# Nanobody mutations at the surface of a ubiquinol-cytochrome c chaperone domain

The target was a ubiquinol-cytochrome c chaperone domain-containing protein: MFLDRWLKPRPAKLAGAKLYASAVGQARSAAFYRDYGVRDSLEGRFELFSLHVIFLVERLKGQGEAAAEASQAVFDAYVKGLDDAFREIGVSDTAVGKKMKKLAGAFYGRLKAYDDAIGGLPETTATREFIARTALEERSEGDAAALTTYVIKVREALAAQPLDALLQGDVTWPNP

The starting design was a nanobody: EVQLVESGGGLVQAGGSLRLSCVASGITISNNIMAWYRQPPGNERDWVATISSTYTLYADSVKGRFTVSRDNAKNTLYLQMNSLEPEDTATYYCWDFRYWIWGQGTLVTVSS

Predicted starting complex, target first:
């Protein structure tokens, strides 16, 4: 029992990595591009990745120390994931650092804007405007109303899932 | 009981420097993701810088001029601001990602 500290499992780091991988898997659903009109580009993909990481961070907010550790671990996995993604597509080592830092930094602007927008719920105008500006990049092909309905559905689904499961890295996403 | 308190703001001429402090109480910030935001007069609160245990991130507008750091012994987050420009005029807030709490802000005014 006392040796467990010396073997040092990293439950929050493992949970964060699993949650992040799950969020990316959901964000890659073809429906976002085909049905919601998100642009299938590097920019559109990172908007969806960021949005799904924000969903997790919001769900874990205020849920105690273990949840706070998991939330930080999700974001650390997101930052590492950005770096890995750029290297996989052949971005040079000197360019990767700058691009990763720019996108990871932009996340904090999105997080603040998201938090402000959902504060207006159940009135959806601010959330719709946030979605139009970010995930849909102000493009006319985008369906801000439908994607806002998805945001609300995700928030409700995550709120209904047991914290214990989330802290083990297990999450279930509603269909897009 | 849980607080973030910013200090160190003031009036400074363009080209000058200031160091902002954010003292935390009721929580330990040493391993937290912490950030600085700023709110220019009449505008929304904008992200400035973030620090974690493994990285620092900066908005493009402040990169190379601002440095975020922390002192674990004092449970304090810092923002060193050099080469200040009038566009840096804002109320500066510290924010804790882990607990989602804000400080009250400290005003920085940069005169031309």
């Amino acid at each position: 029992m006392f040796l467990d500290r010396w073997l040092k499992p990293r439950p929050a780091k493992l949970a964060g990595a699993k949650l992040y991988a799950s969020a990316v898997g959901q964000a890659r659903s073809a429906a976002f591009y085909r049905d919601y009109g998100v642009r299938d580009s590097l920019e559109g993909r990172f908007e969806l990745f960021s949005l799904h990481v924000i969903f997790l961070v919001e769900r874990l907010k205020g849920q105690g120390e273990a949840a706070a550790e998991a939330s930080q671990a999700v974001f650390d996995a997101y930052v590492k994931g950005l770096d890995d993604a750029f290297r996989e597509i052949g971005v040079s080592d000197t360019a990767v650092g700058k691009k990763m830092k720019k996108l990871a930094g932009a996340f904090y602007g999105r997080l603040k804007a998201y938090d402000d927008a959902i504060g207006g719920l159940p009135e959806t105008t601010a959330t719709r405007e946030f979605i139009a500006r970010t995930a849909l990049e102000e493009r006319s092909e985008g369906d801000a109303a439908a994607l806002t309905t998805y945001v609300i559905k995700v928030r409700e689904a995550l709120a209904a899932q047991p914290l214990d499961a989330l802290l083990q890295g297990d999450v279930t996403w509603p269909n897009p | 009981e849980v607080q973030l308190v910013e200090s160190g703001g003031g009036l400074v001429q363009a080209g000058g420097s200031l160091r902002l402090s954010c003292v935390a109480s009721g929580i330990t910030i040493s391993n937290n993701i912490m950030a600085w935001y700023r709110q220019p007069p009449g505008n929304e609160r904008d992200w400035v810088a973030t620090i974690s245990s493994t990285y620092t991130l900066y908005a493009d507008s402040v990169k190379g001029r601002f440095t975020v750091s922390r002192d674990n012994a004092k449970n304090t987050l810092y923002l060193q601001m050099n080469s200040l420009e009038p566009e840096d005029t804002a109320t500066y807030y510290c924010w804790d990602f882990r607990y989602w709490i804000w400080g009250q802000g400290t005003l920085v005014t940069v005169s031309s």

All structures and binding outcomes here were predicted computationally, not measured. Numbering is sequential along each chain, rather than by an antibody scheme.

The nanobody lay across a mostly helical surface. Its CDR1 backbone hydrogen-bonded to target Gln72, CDR2 covered target Phe75, Val79 and Lys101, and CDR3 reached target Val57, Glu65 and Leu111. Framework residues met target Tyr108 and Lys112. Each step mutated the best design so far and was compared with it.

## The CDR loops around target Gln72 and Leu111

Step 1 combined p.Asn32Leu in CDR1 with p.Trp100Asp in CDR3. Asn32 had grazed target Gln72, while Trp100 had rested on target Val57, Lys61 and Leu111. Predicted affinity decreased sharply, and no reliable binding arrangement emerged. Putting a small acid against nonpolar groups may have been costly, but the mutations' effects could not be separated.

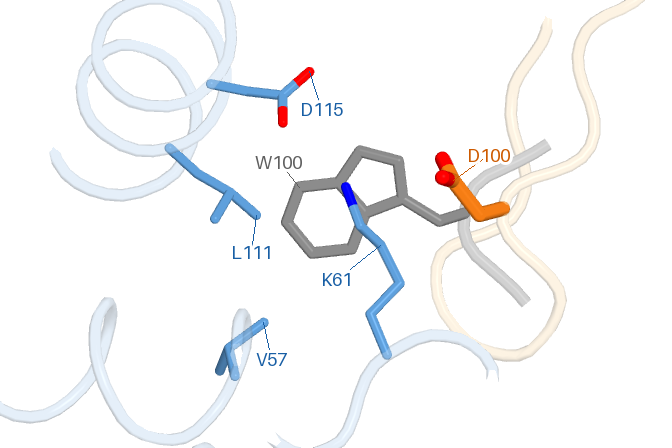
The p.Trp100Asp site with target Val57, Lys61, Leu111 and Asp115; close-ups show old side chains in gray, new ones in orange and target residues in blue. Each close-up shows one of several predicted models, with close polar atoms joined by dashes; a bond that most other predictions lack is treated as absent in the text.

Step 2 paired p.Phe97Leu with p.Tyr99His in CDR3. Phe97 had contacted target Val57, Ser71, Gln72, Phe75 and Leu111, and Tyr99 had hydrogen-bonded to target Glu65. The modelled interaction became much weaker. His99 kept that bond, but Leu97 only brushed target Tyr108 and Leu111, suggesting an underfilled site.

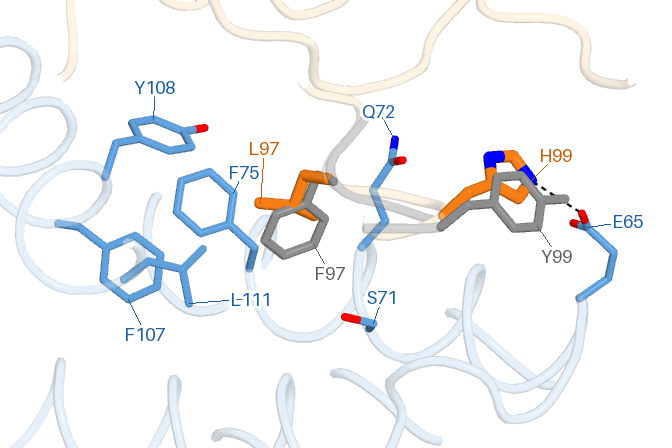
Mutations p.Phe97Leu and p.Tyr99His near target Glu65, Phe75, Tyr108 and Leu111.

Step 3 replaced the same phenyl ring through p.Phe97His alone. Predicted affinity was essentially unchanged. His97 lay against target Val57, Gln72 and Tyr108 and hydrogen-bonded to target Ser71 and Tyr108, so a polar ring apparently could substitute.

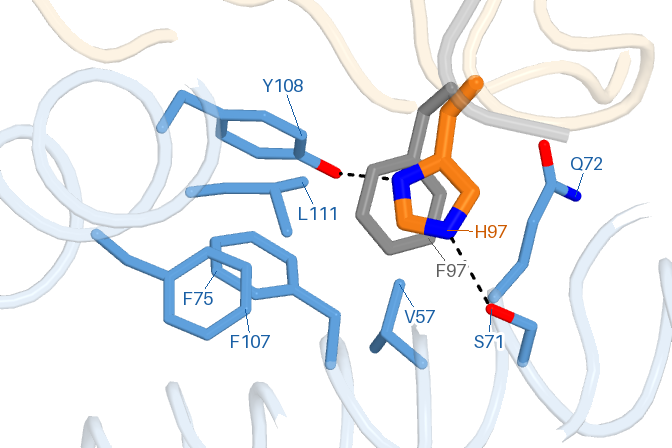
Mutation p.Phe97His among target Val57, Ser71, Gln72 and Tyr108.

Step 4 introduced p.Ser53Pro in CDR2, where serine had made no lasting target contact. The modelled interaction stayed about as strong. Pro53 only skimmed target Gln72, consistent with a peripheral position. The starting design remained the best so far.

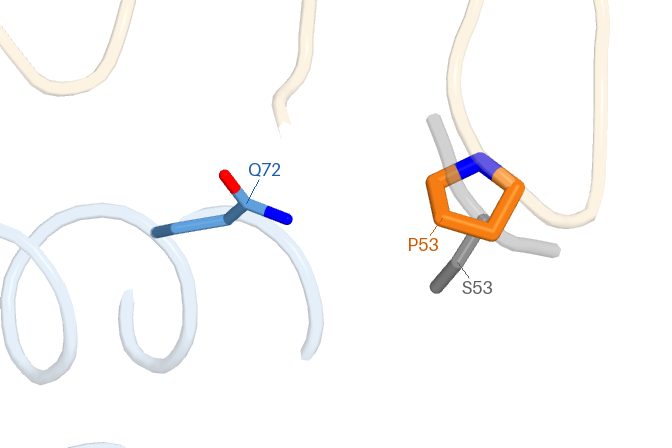
Mutation p.Ser53Pro beside target Gln72.

Step 5 made p.Asn32Tyr, replacing the asparagine that had grazed target Gln72. The result was a large predicted gain, and Tyr32 was carried forward. It touched target Glu65, Ala68, Glu69 and Gln72 only lightly, which hardly explained the gain. CDR3 contacts also changed: Arg98 lost its salt bridges to target Glu65 and Glu69 and formed a backbone hydrogen bond with target Gly62, Tyr99 moved from target Glu65 to Gly62, and Trp100 reached target Glu58. Tyrosine may therefore have helped by reseating the neighbouring loop.

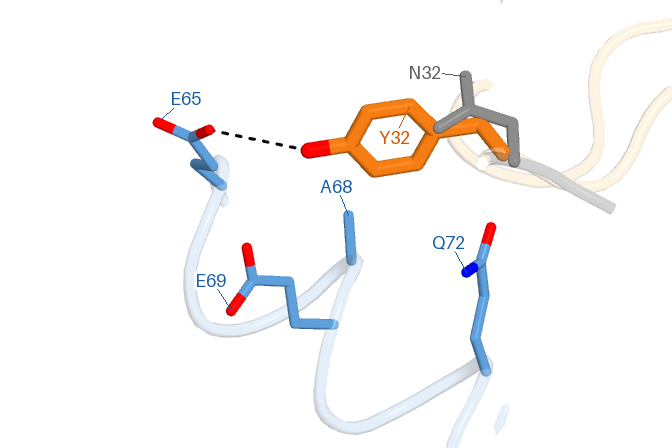
Mutation p.Asn32Tyr near target Glu65, Ala68, Glu69 and Gln72.

## The surface around target Tyr108

Step 6 combined p.Ile33Val in CDR1 with p.Leu57Arg in CDR2. Ile33 had contacted target Gln72 and Tyr108, and Leu57 had covered target Lys101, Ala104, Gly105 and Tyr108. The variant was predicted to bind far more weakly. Val33 traded target Tyr108 for Phe75, while Arg57 left its patch for target Val79 and a salt bridge with target Asp83. That ion pair probably could not repay the lost packing.

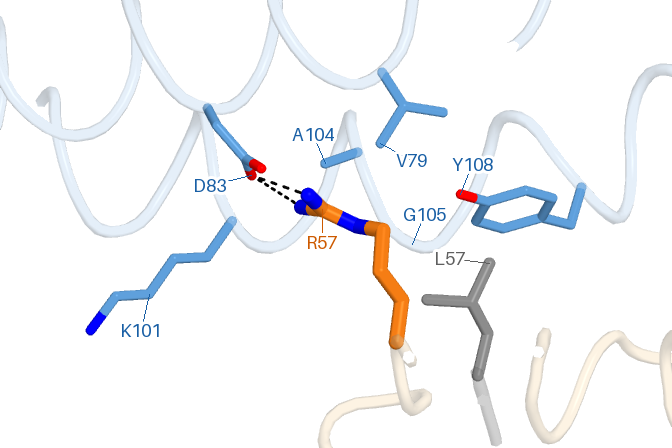
Mutation p.Leu57Arg with target Val79, Asp83, Lys101, Ala104, Gly105 and Tyr108.

Step 7 made p.Ile33Tyr, again replacing the isoleucine against target Gln72 and Tyr108. Predicted affinity held steady, and Ile33 was retained. Tyr33 kept the backbone bond to target Gln72, reached target Phe75 and hydrogen-bonded to target Asp76, perhaps offsetting the lost Tyr108 contact.

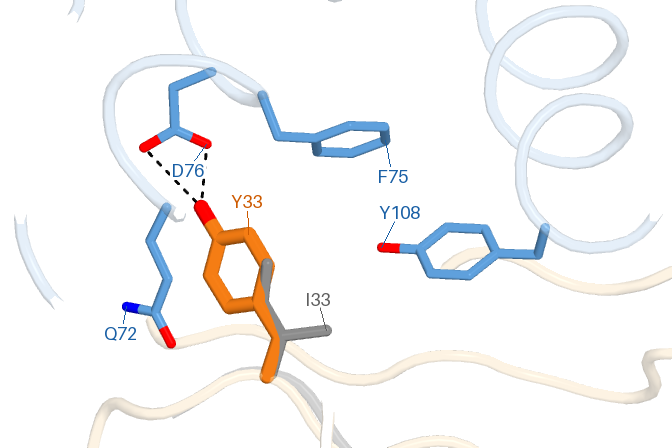
Mutation p.Ile33Tyr among target Gln72, Phe75, Asp76 and Tyr108.

Step 8 joined p.Tyr32Leu to p.Thr50Lys in CDR2. Tyr32 had skirted the target helix bearing Ala68 and Gln72, and Thr50 had sat against target Tyr108. A large predicted loss followed, with no dependable model of the complex. Removing the tyrosine, crowding a long charged chain against Tyr108, or both could have been responsible.

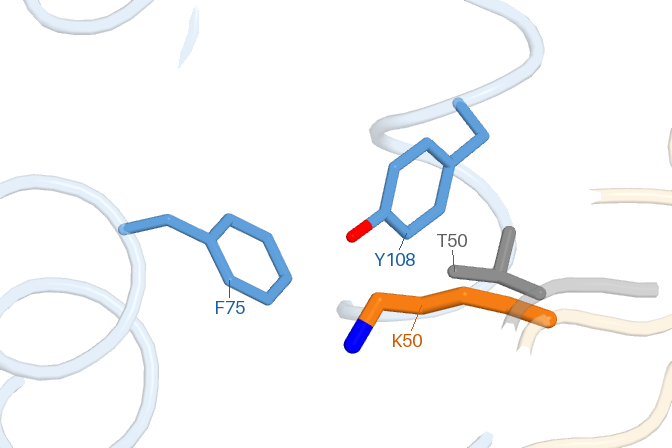
The p.Thr50Lys site with target Phe75 and Tyr108.

Step 9 used p.Leu57Gln alone, changing the leucine over target Lys101, Ala104, Gly105 and Tyr108. It was expected to hurt considerably. Gln57 made only faint contact with target Ala104 and Tyr108, and nearby binder Tyr55 lost target Phe75 and Asp76. Alanine, glycine and the lysine's hydrocarbon stem offer a largely nonpolar surface, which likely suited an amide poorly.

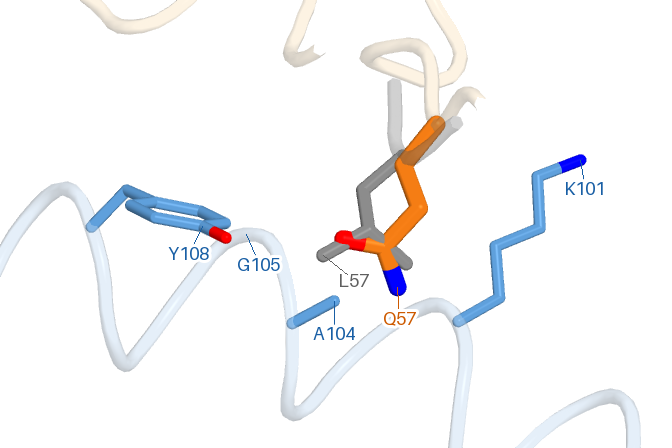
Mutation p.Leu57Gln over target Lys101, Ala104, Gly105 and Tyr108.

## CDR3 and its CDR1 neighbour

Step 10 combined p.Tyr32Trp with p.Arg98Tyr. Tyr32 had lightly touched target Glu65, Ala68, Glu69 and Gln72, while Arg98 had contacted target Ala68 and Gly62. Predicted affinity decreased steeply. Both new rings met target Ala68, and Tyr98 hydrogen-bonded to target Gln72, but binder Asn31 and Ile33 lost their backbone bonds to that glutamine. The added bulk may have displaced CDR1.

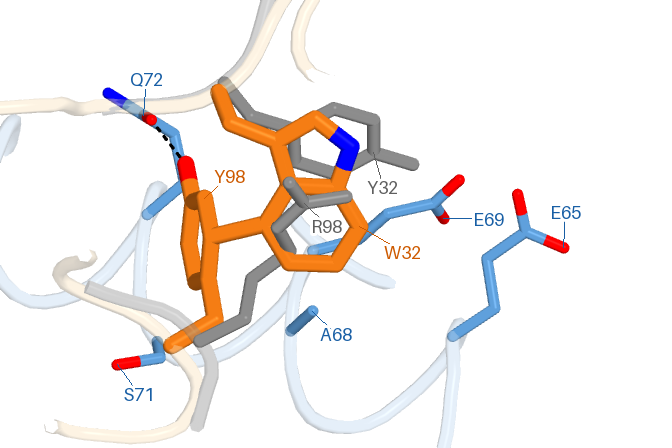
Mutations p.Tyr32Trp and p.Arg98Tyr near target Ala68, Ser71 and Gln72.

Step 11 paired p.Phe97Ser with p.Trp100Lys. Phe97 had contacted target Val57, Ser71, Gln72 and Tyr108, and Trp100 had spanned target Val57, Glu58, Lys61, Leu111 and Asp115. The modelled interaction weakened greatly, and the nanobody could not be placed with confidence. Losing both rings probably removed much of the loop's packing, despite nearby acids that might have suited lysine.

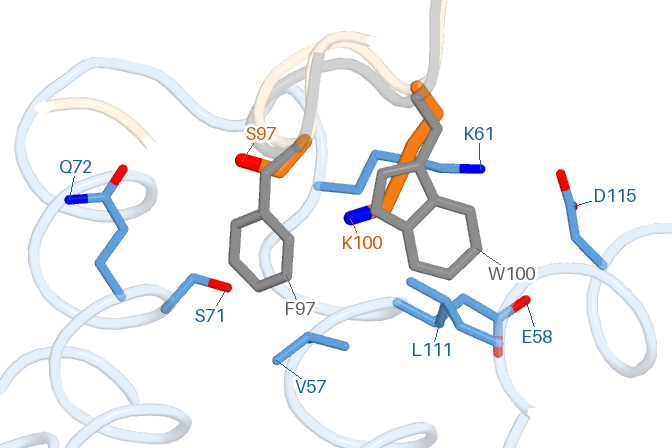
Mutations p.Phe97Ser and p.Trp100Lys, overlaid on the earlier design's pose, with target Val57, Glu58, Ser71, Leu111 and Asp115.

Step 12 applied p.Phe97Leu by itself to the ring between target Val57, Ser71, Gln72 and Tyr108. This brought a clear predicted loss. Leu97 merely brushed target Ser71 and Leu111. Since histidine had been tolerated in the starting design, a flat ring seemed to matter more than hydrophobicity alone.

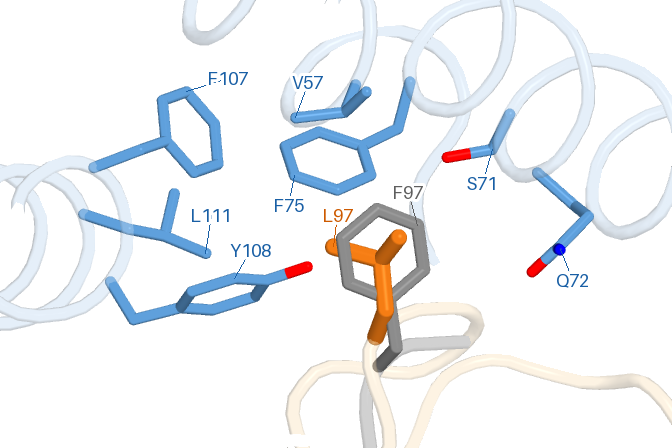
Mutation p.Phe97Leu among target Val57, Ser71, Gln72, Tyr108 and Leu111.

## The surface around target Phe75

Step 13 combined p.Tyr55Arg and p.Leu57Ser in CDR2. Tyr55 had lain on target Phe75 and hydrogen-bonded to target Asp76, while Leu57 had covered the patch around target Ala104. The variant was predicted to bind much more weakly. Arg55 scarcely reached target Val79, and Ser57 only grazed target Lys101 and Ala104, so the loop had apparently lost its nonpolar grip.

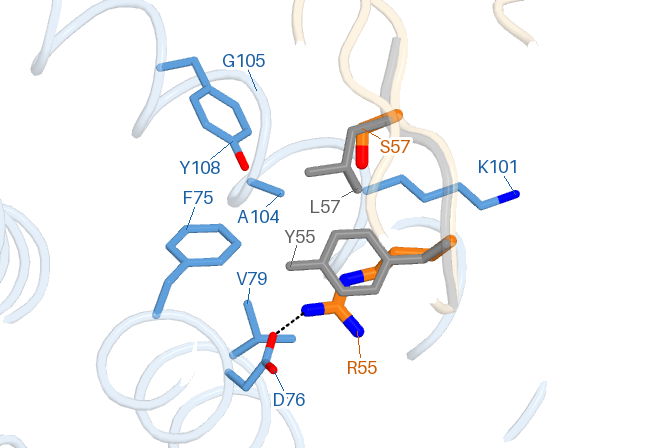
Mutations p.Tyr55Arg and p.Leu57Ser near target Phe75, Val79, Lys101 and Ala104.

Step 14 made p.Thr50Ile, changing the threonine against target Tyr108. Predicted affinity decreased markedly. Ile50 still touched that ring, but binder Tyr37 lost its hydrogen bond to the Tyr108 backbone, and binder Tyr55 lost target Phe75 and Asp76. The larger side chain may have wedged the surfaces apart.

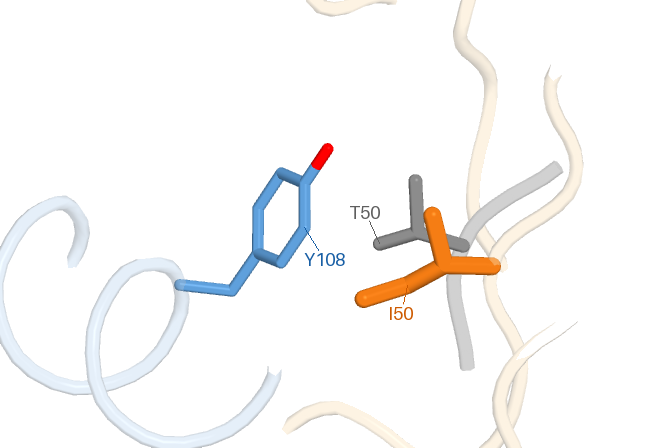
Mutation p.Thr50Ile against target Tyr108.

Step 15 introduced p.Ile33Leu, an isomer of the residue contacting target Gln72 and Tyr108. It was expected to hurt substantially. Leu33 kept the backbone bond but exchanged target Tyr108 for Phe75, and binder Tyr55, Leu57 and Phe97 each lost packing. Tyr33 had made the same exchange harmlessly, so leucine's different branching, without a compensating hydrogen bond, was a possible cause.

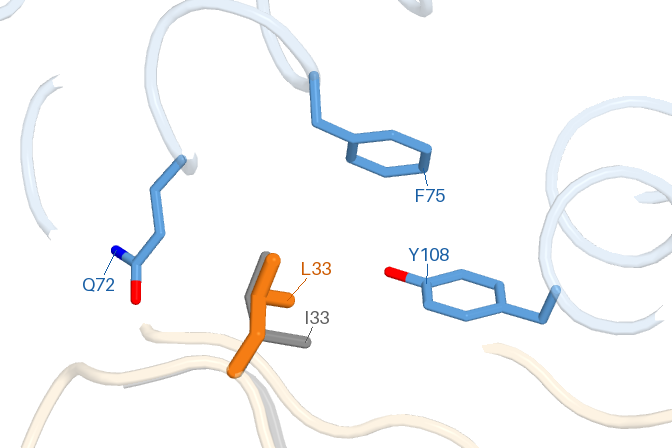
Mutation p.Ile33Leu among target Gln72, Phe75 and Tyr108.

Step 16 removed hydroxyl groups through p.Tyr55Phe and p.Tyr99Phe. Tyr55 had engaged target Phe75 and Asp76, and Tyr99 had rested on target Gly62. The modelled interaction was little changed, and neither mutation was kept. The rings stayed on target Phe75 and Gly62, respectively, suggesting that the lost bond to Asp76 was dispensable.

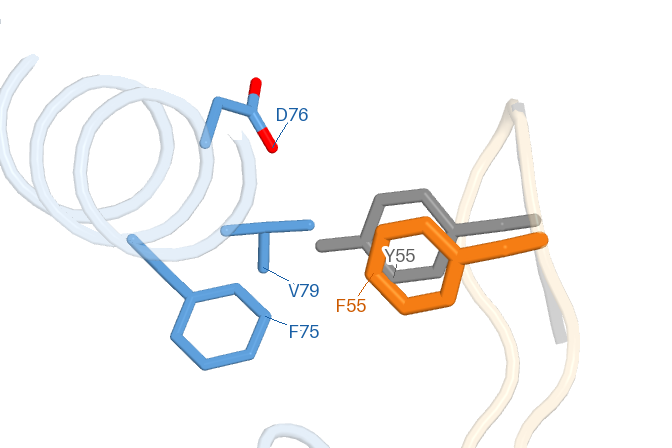
Mutation p.Tyr55Phe near target Phe75, Asp76 and Val79.

Step 17 paired p.Tyr55Phe with p.Leu57Phe, replacing the tyrosine at target Phe75 and Asp76 and the leucine over target Lys101, Ala104, Gly105 and Tyr108. Predicted affinity clearly increased, and both mutations were retained. Phe55 shifted onto target Val79, Met100 and Lys101, while Phe57 covered target Phe75, Lys101, Ala104 and Gly105. Together they appeared to cover the nonpolar surface more fully, although neither was tested alone.

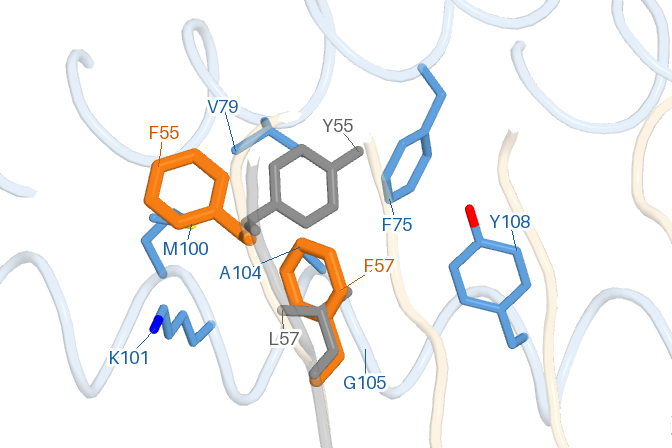
Mutations p.Tyr55Phe and p.Leu57Phe with target Phe75, Val79, Met100, Lys101, Ala104 and Gly105.

## The resulting interface

The best design overall carried p.Asn32Tyr, p.Tyr55Phe and p.Leu57Phe. It had a confidently modelled interface and was predicted to bind far more tightly than the starting design.

Its sequence was: EVQLVESGGGLVQAGGSLRLSCVASGITISNYIMAWYRQPPGNERDWVATISSTFTFYADSVKGRFTVSRDNAKNTLYLQMNSLEPEDTATYYCWDFRYWIWGQGTLVTVSS

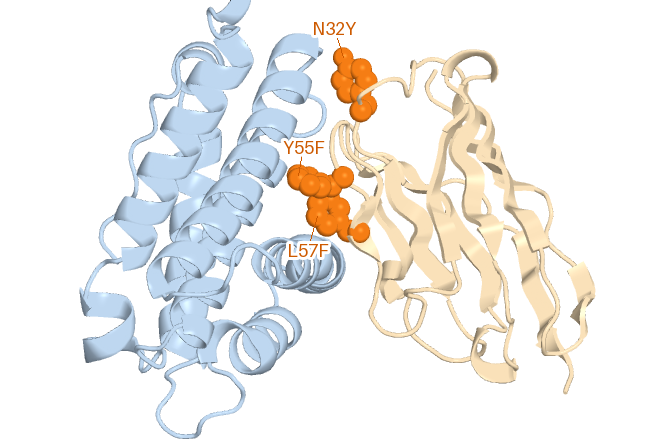
The final complex, with the target in pale blue, the binder in pale orange and side chains differing from the start as orange spheres.

Against this target, the predictions favored aromatic packing around intact CDR1 backbone bonds to target Gln72. In the binder, that meant tyrosine at 32, phenylalanines at 55 and 57 over the nonpolar patch spanning target Phe75 to Gly105, and a flat ring at 97 near target Val57 and Tyr108. Trp100 against target Leu111 also appeared worth keeping, although it was only replaced in paired mutations. Beside target Tyr108, the predictions favored a small threonine at 50 and isoleucine at 33, where tyrosine was also tolerated. They disfavored polar or charged residues at 57, extra bulk at 50, leucine at 33 or 97, and new polar contacts made at the expense of existing packing or backbone bonds.